A binder for this site on a bacterial DUF507 family protein must satisfy two kinds of chemistry at once. The helices present aliphatic and aromatic side chains that invite burial, while charged residues and the exposed backbone of a short loop lie close by and need either water or polar partners. The binder here is a nanobody. All effects on binding described below, like the structures behind them, come from a predictive model and have not been measured in a laboratory.

The target sequence is: MADQNETMSSLQQQTLSQLVKDLGIDSLPEDKQNELIIKMTEILLKRIFLETMEKLGDQGREEYEKMSEGQVEPEQVAAFFKDKIRNYDEMVETIVNEFREEMLGANS

The starting nanobody sequence is: EVQLVESGGGLVQPGGSLRLSCAASGRTFFTNAIGWFRQAPGQEREFVALIRLSSGSTDYSDSAKGRFTISRDNAKNTVYLQMNSLKPEDTGVYFCAARFALFFLWAYWGQGTQVTVSS

In silico complex, binder last:
């Protein structure tokens, strides 16, 4: 499997696990749990990507595009985002929390 | 969600050729490259080639350079790996993979197609 865990903080992983419990997903049949977790993860990653591109600004996106043409490891990309975006981890946490509020509000 | 389906594997003699296909379906908006990896028995999965979806630029492993060519058919949303001058060392399961633009992670993988180079 890919080294996906190295690009997410343990706090982000704990927050996703708590969201699964808050939504009652852990009470579903396991195949449904896995399907929903995959879909939620994909939505979160897409939102993080879009916000990251916005926060980089024109110059940051240009540097990102140049990096995409090179031979770069995922860790180097993560370091680049953290260097260019002040409080990047907080930005990610905010996105996850906003997603949580949307999902819990939809159930109310 | 991206789904990847490989085809074109088989048994071929040394010096022969095969063309692998990777059909991609689903949303590829956040994917910036498609690549091929291979795994021989008892070995770790290794990179073979990639094609970047925006620029069309390619990269190859040292073992693939000069013998393999990765290409893309945008109309069919399909990526190909043309493998020429095949050697027994090329034997393995070949996987198509999609690289997610966030962190350049190879996040989506196909089931694999077997390539066997044997006399």
């Amino acid at each position: 499997m890919a080294d996906q865990n190295e690009t997410m903080s343990s706090l982000q992983q704990q927050t996703l696990s708590q969201l699964v419990k808050d939504l009652g997903i852990d009470s579903l049949p396991e195949d449904k749990q896995n399907e929903l977790i995959i879909k939620m993860t994909e939505i979160l990653l897409k939102r993080i990507f879009l916000e990251t591109m916005e926060k980089l600004g024109d110059q940051g996106r240009e540097e990102y595009e140049k990096m995409s043409e090179g031979q770069v490891e995922p860790e180097q990309v993560a370091a680049f985002f953290k260097d260019k975006i002040r409080n990047y981890d907080e930005m990610v946490e905010t996105i996850v929390n906003e997603f949580r509020e949307e999902m819990l509000g939809a159930n109310s | 969600e991206v789904q990847l389906v490989e085809s074109g594997g088989g048994l071929v003699q040394p010096g022969g050729s095969l063309r692998l296909s990777c059909a991609a379906s689903g949303r590829t908006f956040f994917t910036n490259a498609i690549g091929w990896f291979r795994q021989a028995p008892g070995q770790e999965r290794e990179f073979v080639a990639l094609i970047r979806l925006s620029s069309g630029s390619t990269d190859y492993s040292d073992s693939a350079k000069g013998r393999f060519t990765i290409s893309r058919d945008n109309a069919k949303n399909t990526v190909y790996l043309q493998m020429n001058s095949l050697k027994p060392e090329d034997t393995g399961v070949y996987f198509c993979a999609a690289r997610f633009a966030l962190f350049f992670l190879w996040a989506y993988w196909g089931q694999g197609t077997q390539v066997t180079v044997s006399s």

Residues are numbered sequentially along each chain, without an antibody numbering scheme. Each candidate is compared with the baseline, the best design so far, which is initially the starting nanobody.

The first candidate combines F30H in CDR1 with L102M in CDR3 and ranks lower. In the baseline, F30 lies against target K46, F49 and L50, and L102 meets target I48, F49 and F81. Histidine is more polar than phenylalanine and methionine more flexible than leucine, so either might suit this largely nonpolar surface less well. The model cannot place the candidate reliably, leaving its new contacts unknown.

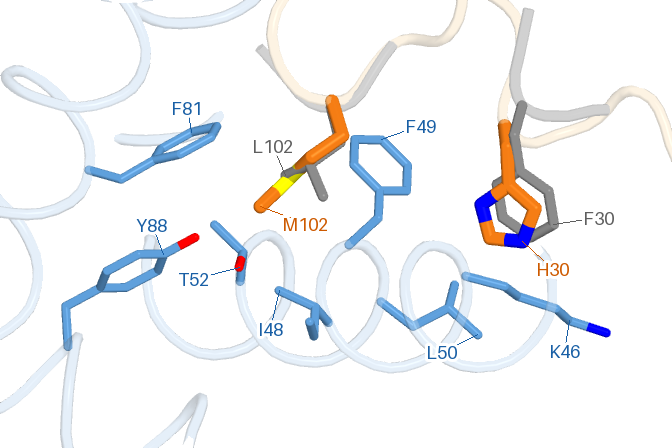
F30H and L102M near target K46, I48, F49 and F81, with old side chains in gray, new ones in orange and target residues in blue. Each close-up shows one of several predicted models, with close polar atoms joined by dashes; a bond that most other predictions lack is treated as absent in the text.

Pairing F30G with F103L in CDR3 has a negative predicted effect. Glycine removes the side chain at position 30, and leucine replaces a ring that covers target V77, A78 and F81. Lost hydrophobic burial is a plausible cause, although no dependable pose emerges to show it.

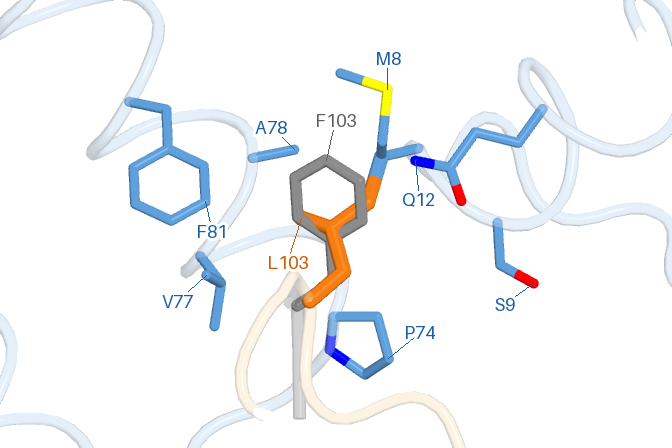
F103L beside target V77, A78 and F81.

The CDR3 replacements R99D and L105M together score below the baseline. R99 only grazes target S68, while L105 rests on target T7 and P74. With the new complex uncertain, the charge reversal and the loss of leucine's branching are both possible causes.

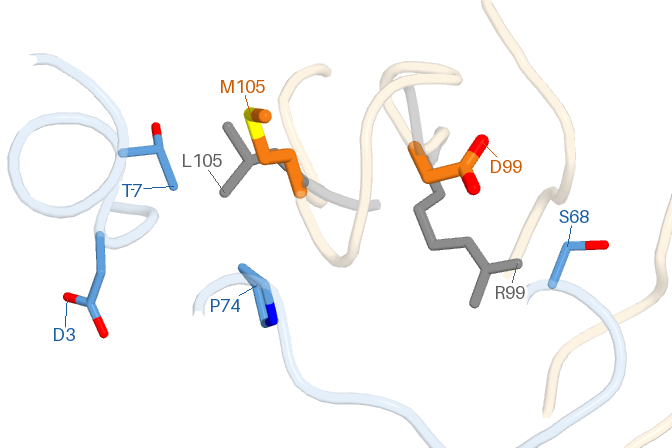
R99D and L105M, overlaid on the baseline pose, with target T7, S68 and P74.

F104L, alone in CDR3, is expected to hurt. The phenylalanine sits among target Y64, M67, S68, V72 and V77. The leucine variant has no trustworthy placement, so the contacts do not reveal why it falls short.

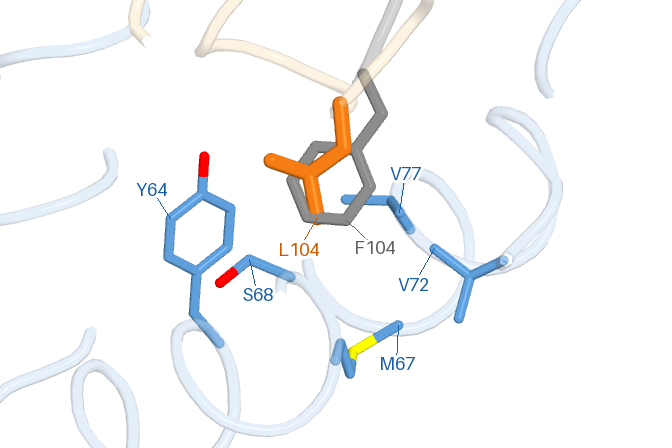
F104L among target Y64, M67, S68, V72 and V77.

With A101I in CDR3, the modelled interaction gets weaker. A101 touches target F49 and forms a hydrogen bond from its backbone to target Y64. Isoleucine adds nonpolar bulk, but how this loop accommodates it is unresolved because the pose is uncertain.

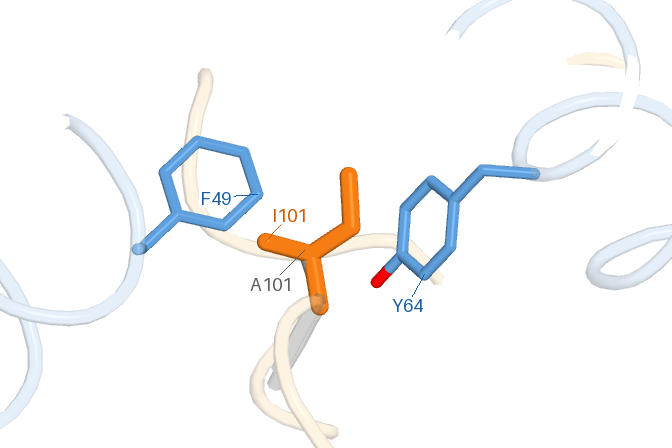
A101I with target F49 and Y64.

A candidate carrying D59T in CDR2 and R99T ranks lower. D59 makes only glancing contact with target Q71, as R99 does with target S68. Both replacements remove a charge, but these marginal contacts explain little, and the candidate cannot be positioned with confidence.

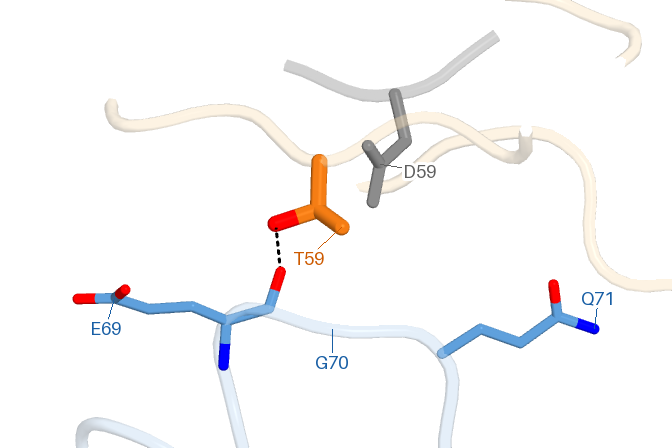
D59T near target E69, G70 and Q71.

For L102F with F103V, the predicted effect is negative. The original neighbours both contact target F81, and the replacements enlarge one while shrinking the other. No reliable complex results, but since both remain hydrophobic, shape may matter as well as nonpolar character.

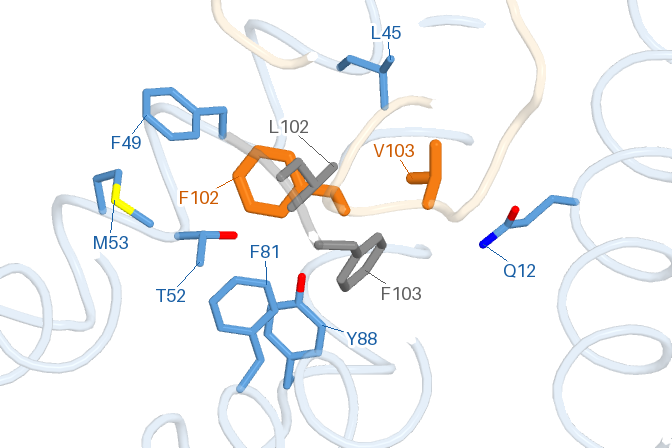
L102F and F103V with target L45, F49, T52, F81 and Y88.

F30G combined with F103H scores below the baseline. The ring against target K46, F49 and L50 is again deleted, and a polar ring replaces the one on target V77, A78 and F81. Either could reduce hydrophobic packing, though the new arrangement is undetermined.

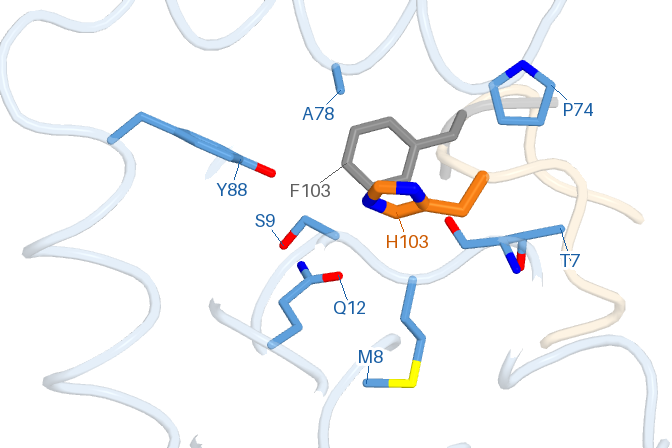
F103H near target Q12, P74, A78 and Y88.

S55K in CDR2 ranks about level with the baseline and is not retained. The serine hydrogen-bonds to target E69, whereas the lysine hardly reaches it. Opposite charges thus yield no salt bridge here, and the original bond appears to be worth little.

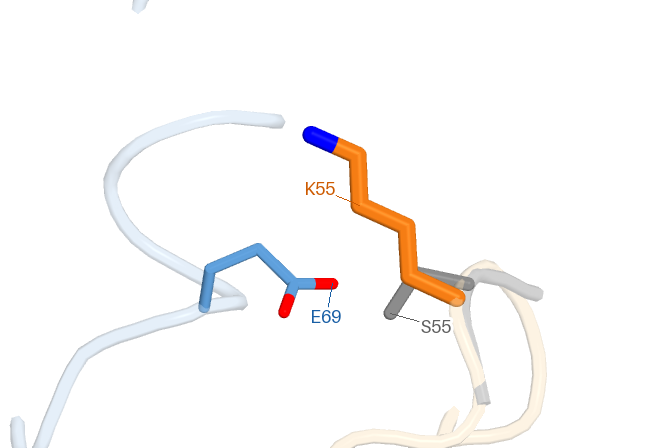
S55K beside target E69.

F100L and L105V, both in CDR3, together score far above the baseline, and this candidate takes its place. F100 lay against target L45, but L100 has no consistent partner in this model. V105 keeps the contacts with target T7 and P74 using a shorter side chain.

Elsewhere, binder R27 gains a salt bridge to target E42, and framework F47 settles against target Q71. Binder R52 now leans on target S68 but loses its hydrogen bonds to the backbone of S68 and G70, and the bond from binder S55 to target E69 also goes. The smaller side chains may let the nanobody seat itself differently, although neither replacement can be credited alone.

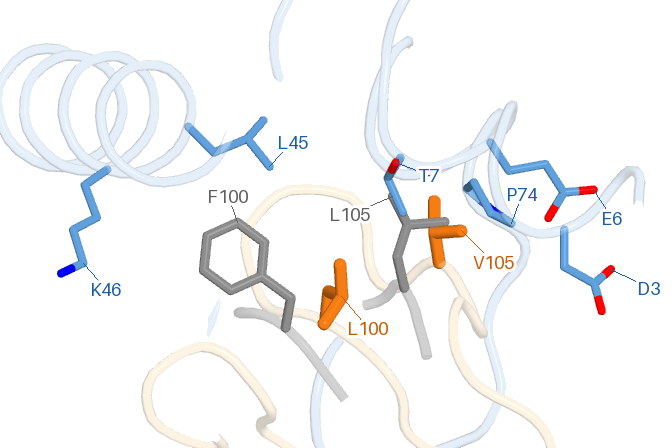
F100L and L105V with target T7, L45, K46 and P74.

V105A is expected to hurt. Alanine still reaches target T7 but loses P74. The salt bridge from binder R27 and the packing of binder F47 disappear too, while R52 regains its earlier bonds to the target backbone. This partial reversal suggests that valine's branched side chain helps hold the new seating, and V105 stays.

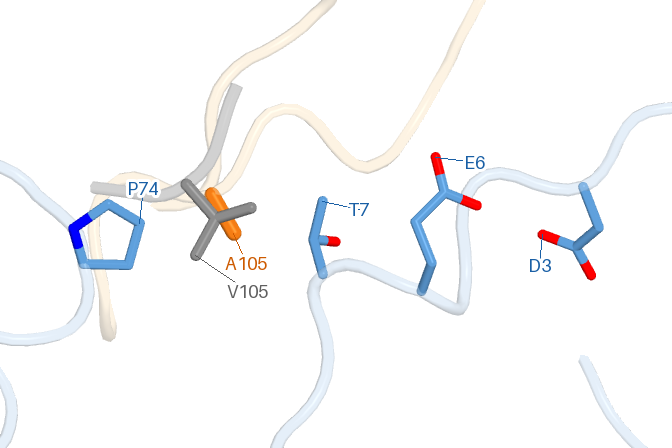
V105A near target T7 and P74.

F104L, now in the background of L100 and V105, has a positive predicted effect and joins the baseline. Leucine retains target S68, V72 and V77 while giving up Y64 and M67 in this model. Fewer contacts do not in themselves explain a gain. Because the same replacement hurt the starting design, its value appears to depend on how the surrounding loop sits.

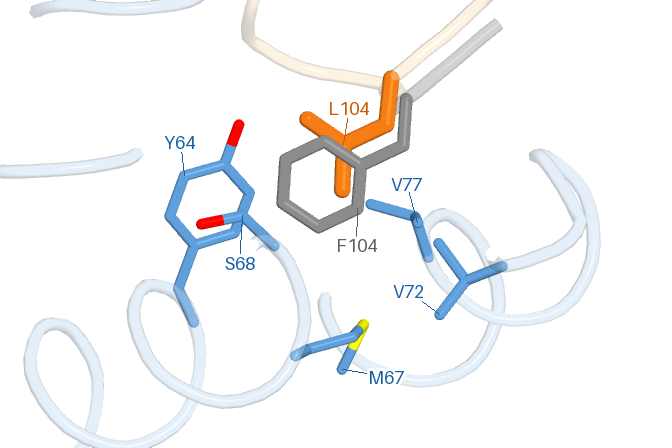
F104L with target Y64, M67, S68, V72 and V77.

With L102F and F103Q, the modelled interaction gets much weaker. F102 preserves the leucine's contacts with target I48, F49, T52 and F81, along with its backbone hydrogen bond to target Y64. Q103, however, abandons target A78, F81 and Y88, which F103 covers in this baseline, and merely brushes P74 and V77. Binder F30 also loses target L45. A polar amide in place of a packed ring is the likelier cause, though it is not tested separately.

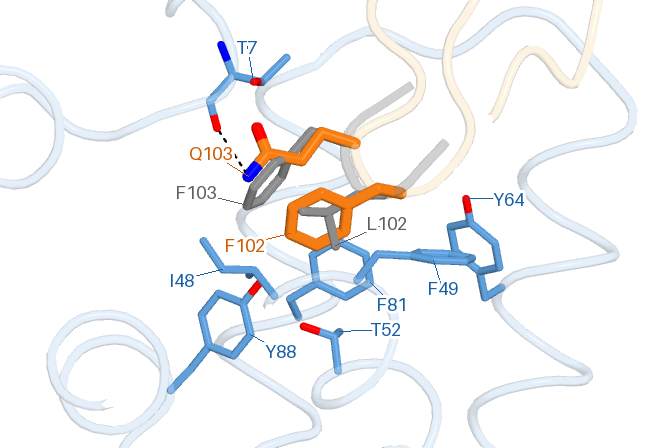
L102F and F103Q among target I48, F49, Y64, F81 and Y88.

R52A in CDR2 together with A101I ranks higher, and both are carried forward. In the outgoing baseline, R52 forms a salt bridge with target E65, hydrogen-bonds to S68 and lies along S68 and E69, all of which alanine reduces to a light touch. I101 extends the contact with target F49 to include L45. Binder L102 also gains L45, and binder F30 trades target F49 for E42.

Added nonpolar burial may outweigh polar bonds that must compete with water. Yet A101I alone hurt the starting design, so any benefit from it presumably depends on R52A or on the earlier CDR3 replacements.

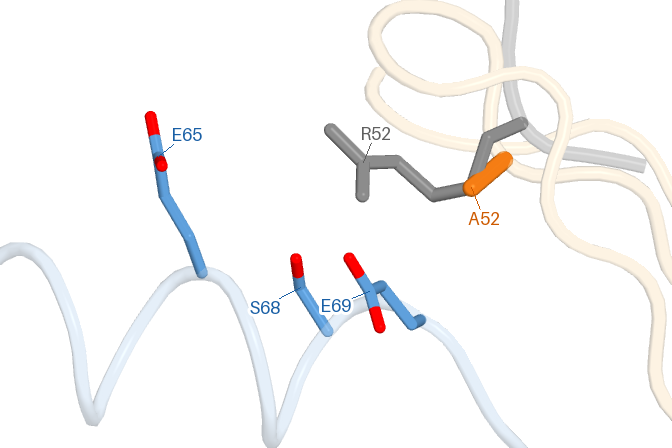
R52A beside target E65, S68 and E69.

S57M in CDR2 with A107D in CDR3 leaves the prediction essentially unchanged, and neither is kept. Methionine stays against target E69 but lacks serine's hydrogen bond to that residue's backbone. Position 107 has no lasting target contact as either alanine or aspartate, which may explain its apparent tolerance.

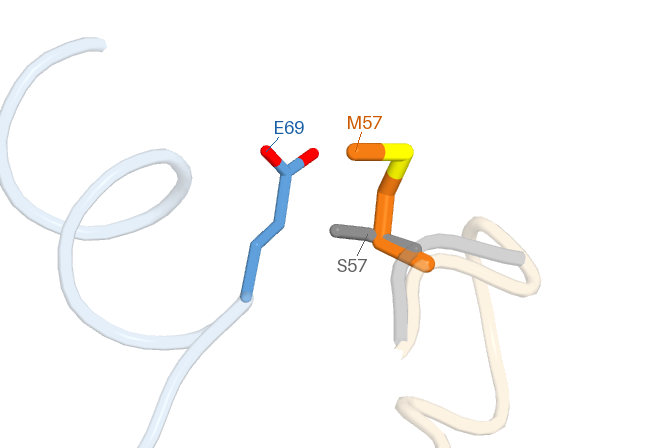
S57M next to target E69.

The combination of R99S and L102A scores far below the baseline. R99 by now hydrogen-bonds to the backbone of target S68 and G70, and L102 is surrounded by target L45, I48, F49, T52 and F81. Serine is probably too short to make those bonds and alanine too small to fill that space, but there is no credible pose to confirm either inference.

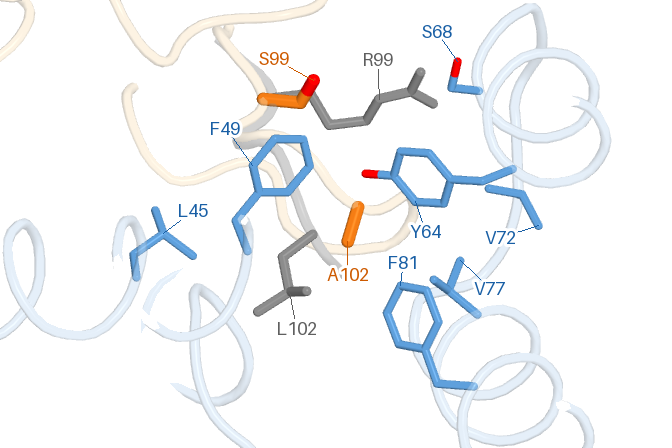
R99S and L102A, overlaid on the baseline pose, with target L45, F49, S68 and F81.

For R99W with W106F in CDR3, the predicted effect is strongly negative. Binder W106 hydrogen-bonds to target Q71, beside the backbone that R99 holds. Phenylalanine lacks the indole NH, and tryptophan cannot reproduce arginine's array of donors. The polar attachment to this loop may therefore be lost, although the candidate's placement is uncertain.

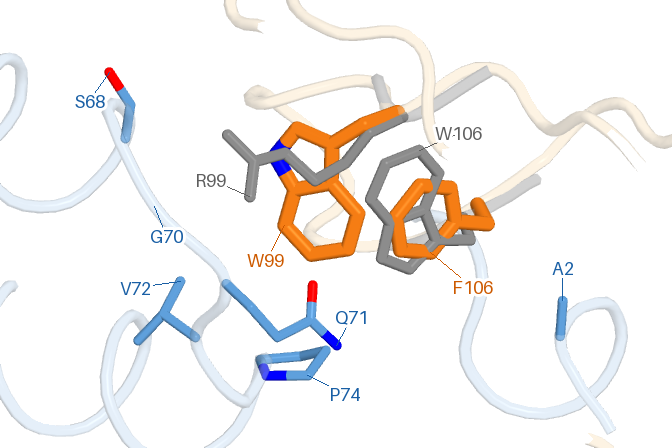
R99W and W106F, overlaid on the baseline pose, with target S68, G70 and Q71.

D59I with L102I ranks much lower. I59 remains against target G70 but loses the hydrogen bond to the Q71 backbone, and I102 keeps only target F49 from the leucine's hydrophobic surroundings. Isoleucine branches closer to the main chain, which may prevent it from reaching as deeply. Binder E1 and F30 also lose target E42, and binder L50 loses target G70. New contacts from binder S57 to target E69 and from binder I101 to target Y64 evidently do not compensate.

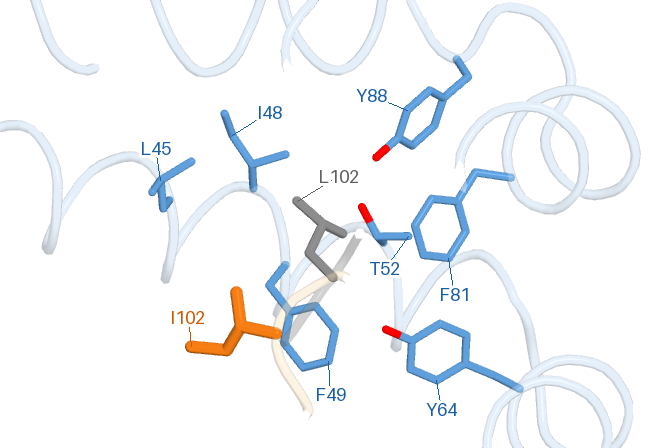
L102I among target L45, I48, F49, T52 and F81.

A52K and L100H together are expected to hurt considerably. In the baseline, A52 skims target S68 and E69, and L100 has come to rest on target L45. Neither new side chain finds a stable partner. The nanobody shifts, separating binder S57 from target E69 and binder I101 from target L45. The added length at position 52, the polarity at position 100, or both may disturb the fit.

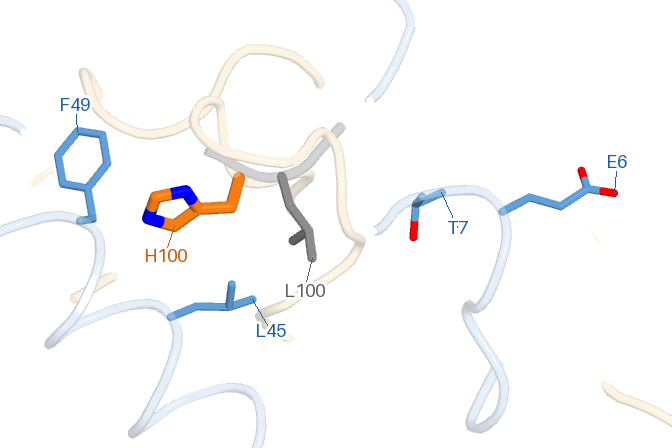
L100H near target T7, L45 and F49.

The best design overall carries R52A, F100L, A101I, F104L and L105V. It ranks far higher than the starting nanobody, and its interface is predicted with confidence.

Its sequence is: EVQLVESGGGLVQPGGSLRLSCAASGRTFFTNAIGWFRQAPGQEREFVALIALSSGSTDYSDSAKGRFTISRDNAKNTVYLQMNSLKPEDTGVYFCAARLILFLVWAYWGQGTQVTVSS

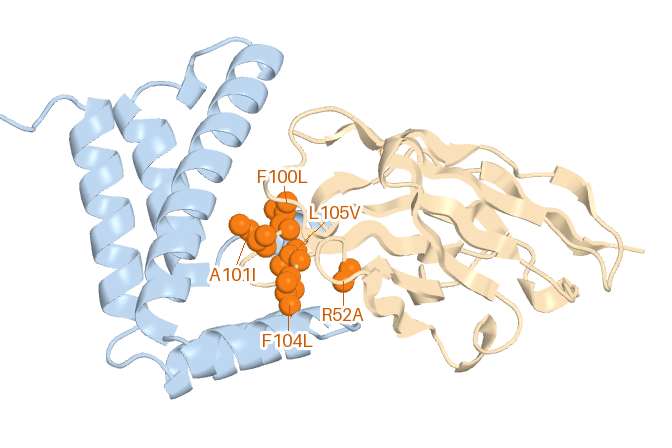
The whole final complex, with the target in pale blue, the binder in pale orange and side chains that differ from the start as orange spheres.

The predictions favor a binder centred on a hydrophobic CDR3 of closely matched shape. Leucine at 102 reaches among target L45, I48, F49, T52 and F81, and phenylalanine at 103 covers target A78, F81 and Y88. Medium-sized aliphatic residues are preferred around them: L100 and I101 by target L45, L104 against target S68, V72 and V77 (and Y64 again in the final model), and V105 on target P74.

Around this core, the favored design uses binder R99, D59 and W106 to hydrogen-bond to the target stretch from S68 to Q71. Binder R27 pairs with target E42, and binder F30 lies over target E42, L45 and K46. Alanine suffices at binder position 52 alongside I101, while positions 55, 57 and 107 appear permissive.

The predictions discourage trimming position 105 to alanine. On the evidence of paired replacements, they also discourage reshaping L102, giving up F30 or F103, putting polar side chains into the hydrophobic stretch of CDR3, and removing the polar partners of the target loop. The preferences at 101 and 104 depend on context, since replacements expected to hurt the starting design belong to the best one once other positions have changed.